# Substitutions in a nanobody against a Listeria ArsD family protein

The target was an arsenic metallochaperone ArsD family protein from Listeria.

Target sequence: MIEITYFCLMNEQNENVEVMKSFMNTDFQEEYLKFYGKKVDMKLFAMEDSIEPFVENKKVYTELKLHGIKSLPILIVNNKLVAKEHFALVKILPEYLGNGLSIQSEE

Starting nanobody, numbered sequentially along the chain: QVQLQESGGGLVQTGGSLRLSCKASGRKFDALRMAWSRQAPGKQREFVASIIVFTDSTYYSGSVKGRFTVSRDNAKETVYLQMNDLKPEDSAVYYCAATRRYSSMSDLSAYDYWGRGTQVTVSS

In silico complex, binder last:
Amino acid sequence: MIEITYFCLMNEQNENVEVMKSFMNTDFQEEYLKFYGKKVDMKLFAMEDSIEPFVENKKVYTELKLHGIKSLPILIVNNKLVAKEHFALVKILPEYLGNGLSIQSEE
Amino acid sequence: QVQLQESGGGLVQTGGSLRLSCKASGRKFDALRMAWSRQAPGKQREFVASIIVFTDSTYYSGSVKGRFTVSRDNAKETVYLQMNDLKPEDSAVYYCAATRRYSSMSDLSAYDYWGRGTQVTVSS
């Protein structure tokens, strides 16, 4: 099982948010399980919706307590902080999902 | 549900100090953003100060900056407003407010939970 959680402030325009929303689609998660035999759990938390998830994840809590909200966005993969502040999900997610981003590709 | 209980209001002379307390219960204290607001007779309610509890990040209105300090005590699940160098213009009912959501620093409409208020009266 691969657990990917994106912690953010919901900004006016954010490519990472749109990428996360496309992968949170249940069709993607079901197709990923069919083709790779692994569950993937994709979550997005915006602090504008709730502060609580940011307090409950110890790594996110520690980062924000020490460095403030400017450390957002934060990407957690399998309970490990793998990116913060400045990153592109389209570049990072393939490292964890492999060719799962092209799950319908036969080539 | 969050329940808020203010205390510490009263009568004080110009130049004096008071400390208000707001005890929060019902939800994780660290997951709250809390604020103080005030309302004088005949005036609209105004933002005074706010704190994101777990980051300890604070913000103040221009009228109180440098005189008022907001702080927290996690063990007591309480936020404080230390008011120094009080002026007659600071006389108001002071309200504690809380939300579980991040919002702009001074937007009182973002706060879901409100206390009943405590009166502060500053005499000349």

Nothing here was measured: every structure and outcome was predicted.

## Step 1: A31L

Relative to the starting baseline, A31L seemed to strongly disfavor predicted complex formation and was dropped. The binder's small A31, in CDR1, had rested against target E52, whereas the leucine variant could not be placed reliably. There may have been little room for a larger side chain.

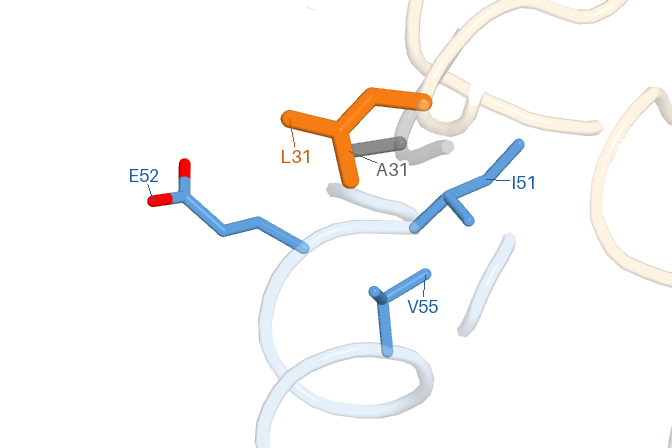
A31L with target I51, E52 and V55, showing the old side chain in gray, the new one in orange and target residues in blue. Each close-up shows one of several predicted models, with close polar atoms joined by dashes; the text goes by what most predictions agree on, which may be fewer bonds.

## Step 2: R100N

The computed verdict on R100N was stabilizing for binding, and it became the baseline. Arginine and asparagine at this CDR3 position made the same backbone-to-backbone hydrogen bond with target I51. Such a bond needs no particular side chain, and the contacts did not explain the gain.

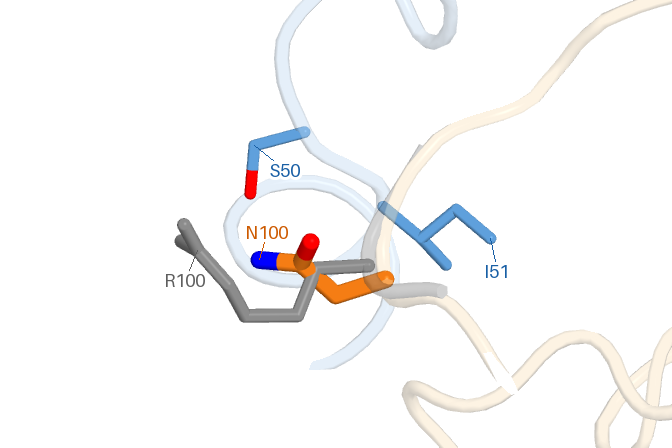
R100N with target S50 and I51.

## Step 3: R101F

Against the baseline, R101F was predicted to make a poorer binder and was discarded. In CDR3, R101 had lain against target E48 and D49, while phenylalanine only grazed the target loop and helix from M47 to I51. An uncharged ring probably suited these acidic neighbors less than a positive side chain did.

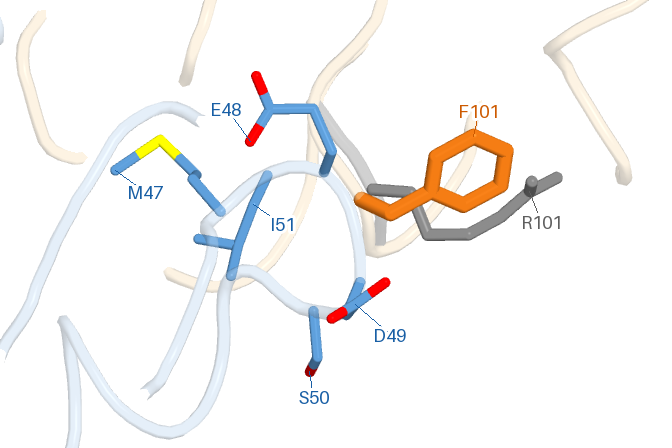
R101F with target M47 through I51.

## Step 4: D30H

D30H likely disfavored complex formation in the model, so the baseline stood. The CDR1 aspartate had contacted target V55 and hydrogen-bonded to target Y61. Histidine only brushed both, and binder Y102 also lost its packing against target E48. The ring may have been a poor replacement for a carboxylate as the hydrogen-bond partner of target Y61.

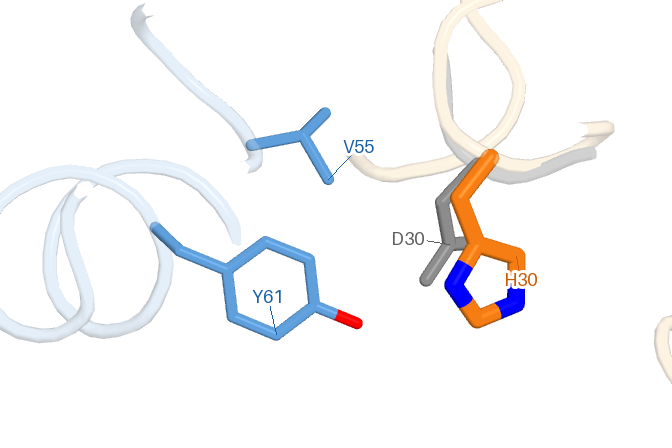
D30H with target V55 and Y61.

## Step 5: D30F

When D30F was modeled, it appeared to impair binding severely and was rejected. No dependable binding arrangement emerged. Phenylalanine is bulky and its side chain cannot replace aspartate's hydrogen bond to target Y61, so either size or lost polarity could have been responsible.

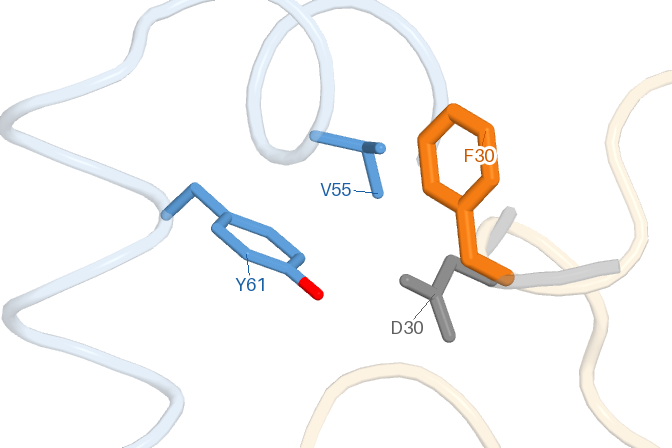
D30F laid onto the earlier design's pose, with target V55 and Y61.

## Step 6: A31R+F54W

Compared with the baseline, A31R+F54W seemed to greatly disfavor predicted complex formation and was not kept. Binder F54, in CDR2, had occupied a hydrophobic patch of target M47, I51, V55, Y61 and L64, while binder A31 had touched target E52. The variant's position on the target was uncertain. Both substitutions added bulk and might have crowded the interface, but their effects could not be separated.

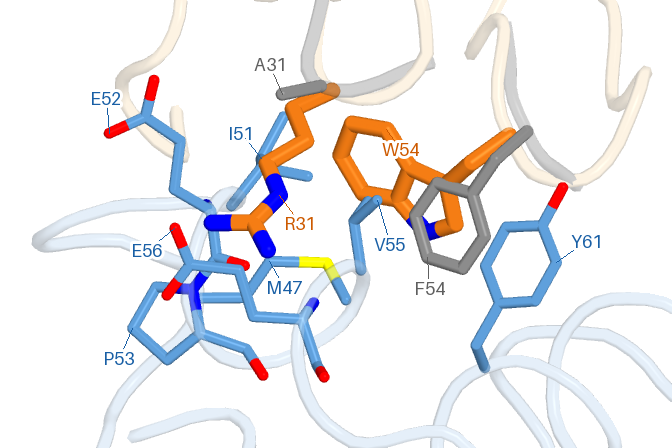
A31R+F54W laid onto the earlier design's pose, with target residues including M47, I51, E52, V55 and Y61.

## Step 7: R27K+A31L

The prediction for R27K+A31L was strongly destabilizing for binding, leaving the baseline in place. In CDR1, R27 had formed a salt bridge with target E52, but lysine found no lasting partner. Binder L31 reached target V55 as well as E52. Since A31L had fared very badly alone, leucine plausibly drove this loss too, despite its added contact.

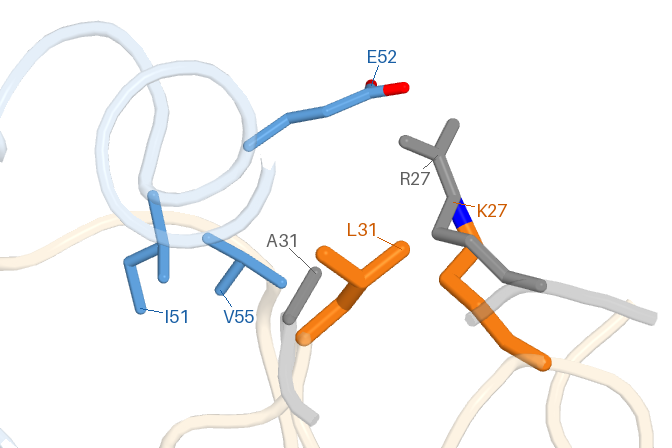
R27K+A31L with target I51, E52 and V55.

## Step 8: L32S+Y102K

L32S+Y102K was predicted to make a much poorer binder than the baseline and was set aside. In CDR1, L32 had only skimmed target I51. In CDR3, Y102 had nestled against target L9, M47, E48 and I69, with a backbone hydrogen bond to M47. The variant gave no trustworthy pose. Removing two largely hydrophobic side chains may have cost packing or loop support, but neither substitution was tested alone.

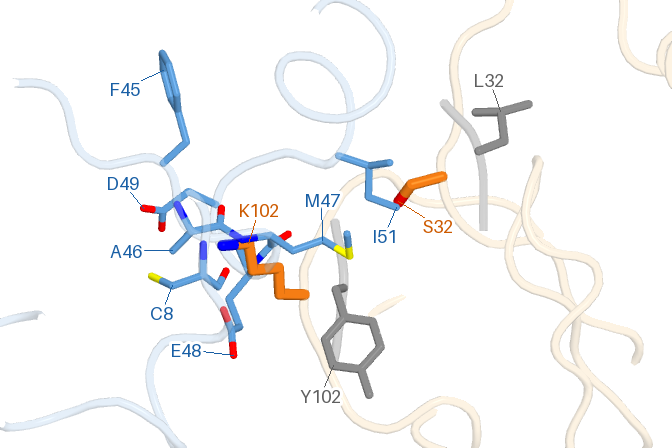
L32S+Y102K laid onto the earlier design's pose, with target residues including M47, E48, D49 and I51.

## Step 9: Y102L

Y102L likely hindered modeled complex formation, so tyrosine stayed. Leucine preserved the backbone hydrogen bond and packing with target M47 but lost target L9, E48 and I69. It was apparently too short to span the surface that the aromatic ring had covered.

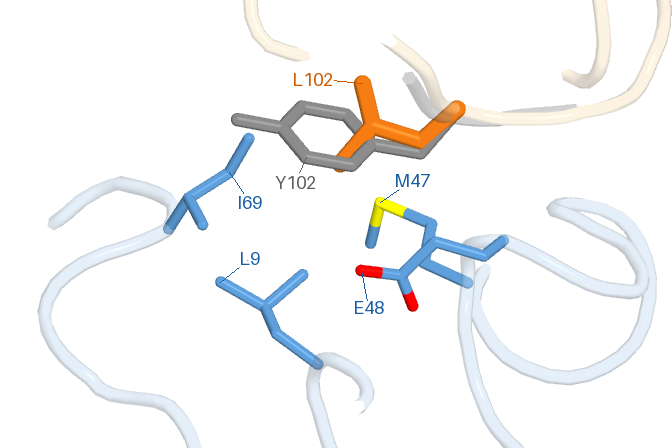
Y102L with target L9, M47, E48 and I69.

## Step 10: R101E

Modeling R101E suggested greatly impaired binding, and it was discarded. Arginine's packing against target E48 and D49 gave way to glancing contacts, while binder Y102 lost target E48 and gained target M10. Repulsion between the new glutamate and the acidic loop was a plausible cause, consistent with the milder loss from uncharged phenylalanine.

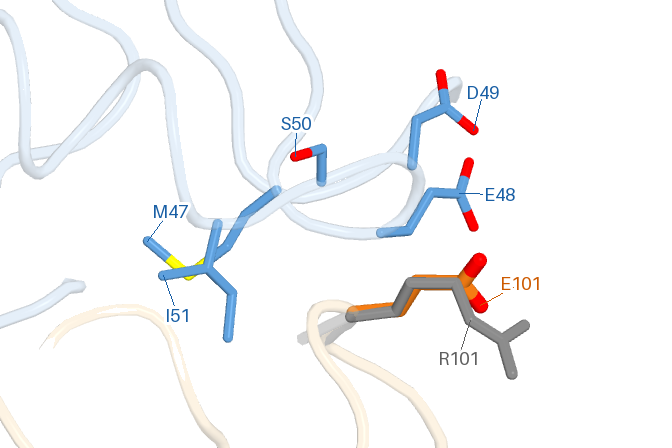
R101E with target M47 through I51.

## Step 11: R101K

Relative to the baseline, R101K seemed to leave predicted complex formation about the same, and arginine was retained. Lysine made only light contact with target M47, E48, D49 and I51, just as glutamate had. Their different outcomes suggested that positive charge mattered more here than arginine's closer packing.

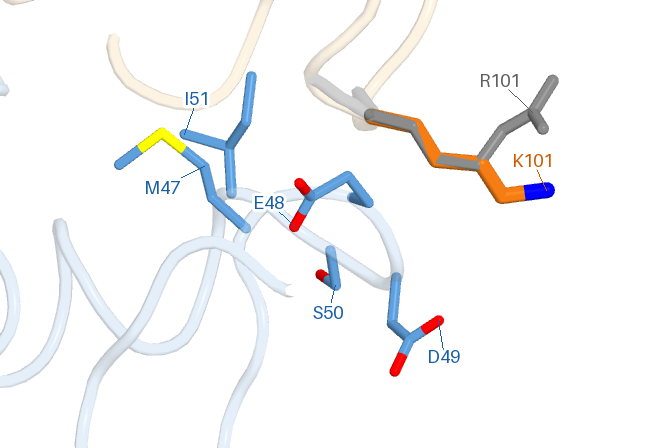
R101K with target M47 through I51.

## Step 12: D30E+R33Q

The computed verdict on D30E+R33Q was stabilizing for binding, and both CDR1 substitutions joined R100N in the baseline. Binder E30 kept the negative charge but only brushed target V55 and Y61, without aspartate's hydrogen bond in this model. Binder Q33, like the arginine before it, scarcely touched target I51. These contacts did not account for the gain, and neither substitution could be credited alone.

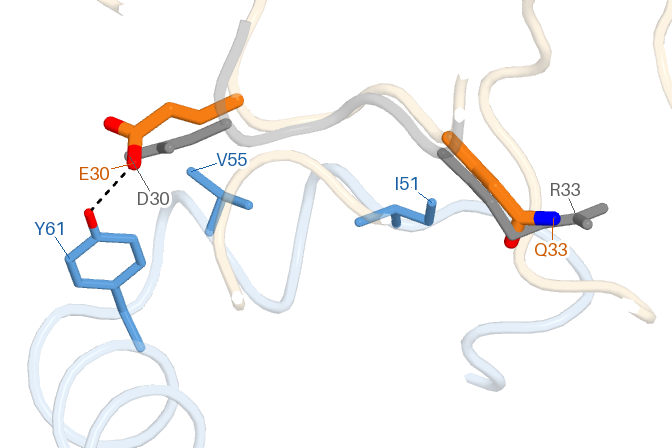
D30E+R33Q with target I51, V55 and Y61.

## Step 13: T55L

Against the baseline, T55L was predicted to make a better binder and was carried forward. The baseline's CDR2 threonine had made only marginal contact with target L64, whereas leucine packed against it. Pairing two hydrophobic side chains probably outweighed the accompanying loss of contact between binder F54 and target M47.

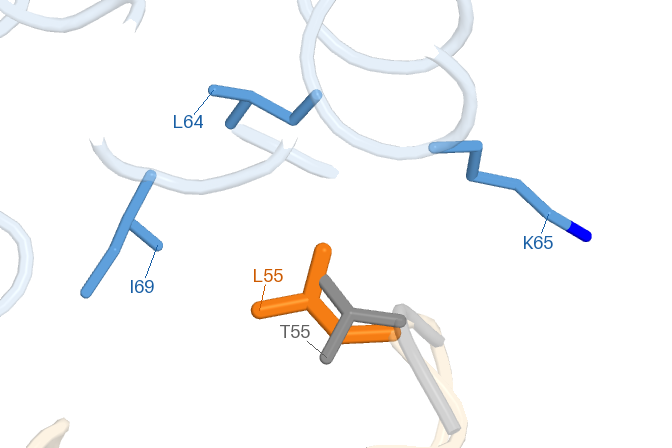
T55L with target L64, K65 and I69.

## Step 14: L55Y

L55Y likely disfavored complex formation in the prediction, so leucine remained. Tyrosine settled against target I69 instead of L64. The longer, more polar side chain seemed to give up a well-matched contact on the target's helical surface for a less useful one.

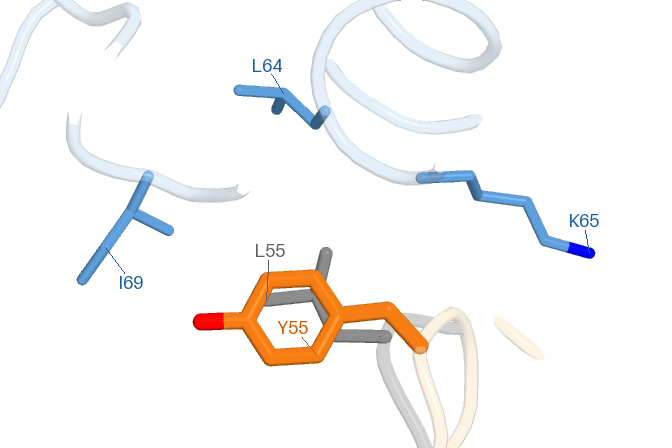
L55Y with target L64, K65 and I69.

## Step 15: R27H

When R27H was modeled, it appeared to leave binding essentially unaffected and was not adopted. In this baseline, binder R27 only grazed target E52, its former salt-bridge partner, and histidine did likewise. The position probably contributed little by then.

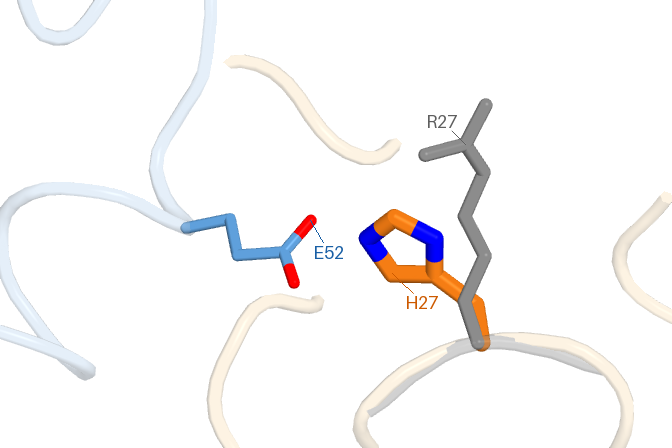
R27H with target E52.

## Step 16: K28R+Y102K

Relative to the baseline, K28R+Y102K seemed to leave predicted complex formation roughly unchanged and was not taken up. In CDR1, K28 had formed a salt bridge with target E56. Arginine bridged to both target E52 and E56 and packed against E52 and V55, while binder E30 also gained packing with target V55.

Binder K102 kept the backbone hydrogen bond and contacts with target L9 and M47 but lost target E48 and I69. Gains in CDR1 may have offset losses in CDR3, although neither substitution was isolated. The contrast with L32S+Y102K suggested that tolerance for this lysine depended on the accompanying substitution.

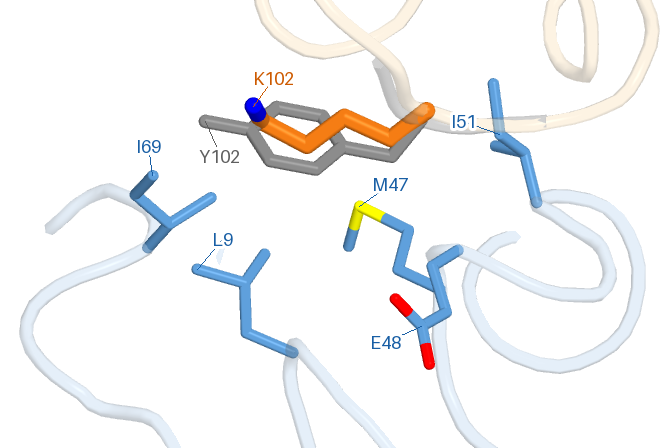
Y102K with target L9, M47, E48, I51 and I69.

## D30E+R33Q+T55L+R100N

The best design carried D30E+R33Q+T55L+R100N and was predicted to be a far better binder than the starting nanobody. In its confidently modeled interface, binder E30 packed against target Y61 and hydrogen-bonded to it, a bond not seen when that substitution first appeared.

Final sequence: QVQLQESGGGLVQTGGSLRLSCKASGRKFEALQMAWSRQAPGKQREFVASIIVFLDSTYYSGSVKGRFTVSRDNAKETVYLQMNDLKPEDSAVYYCAATNRYSSMSDLSAYDYWGRGTQVTVSS

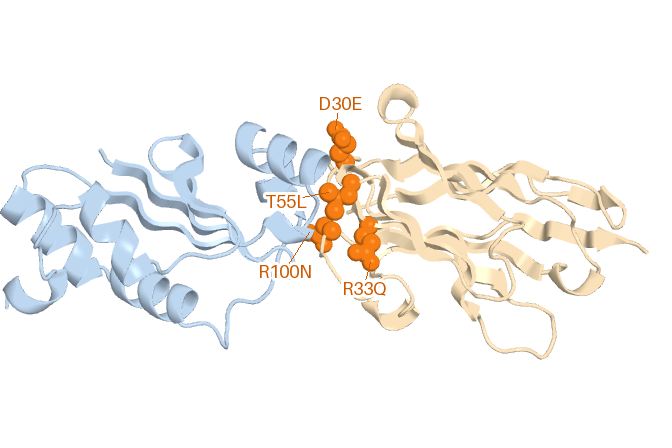
The whole final complex, with the target in pale blue, the binder in pale orange and side chains that differ from the start as orange spheres.

## What this target wanted from a binder

The predictions favored hydrophobic packing from CDR2, with binder F54 against target I51, V55, Y61 and L64. At binder position 55, leucine suited target L64 better than threonine or tyrosine did.

In CDR3, they favored asparagine at 100, a positive side chain at 101 beside target E48 and D49, and tyrosine at 102 spanning target L9, M47, E48 and I69. Backbone hydrogen bonds tied binder N100 to target I51 and binder Y102 to target M47.

In CDR1, they favored a positive residue at 28 near target E56, a small alanine at 31, and an acidic residue at 30 facing target Y61, with glutamate doing best when introduced alongside binder Q33.

The predictions argued against histidine or phenylalanine at binder position 30, bulk at 31, phenylalanine or especially negative charge at 101, and leucine at 102. F54W and L32S appeared only in strongly disfavored pairs, so their individual effects remained unknown.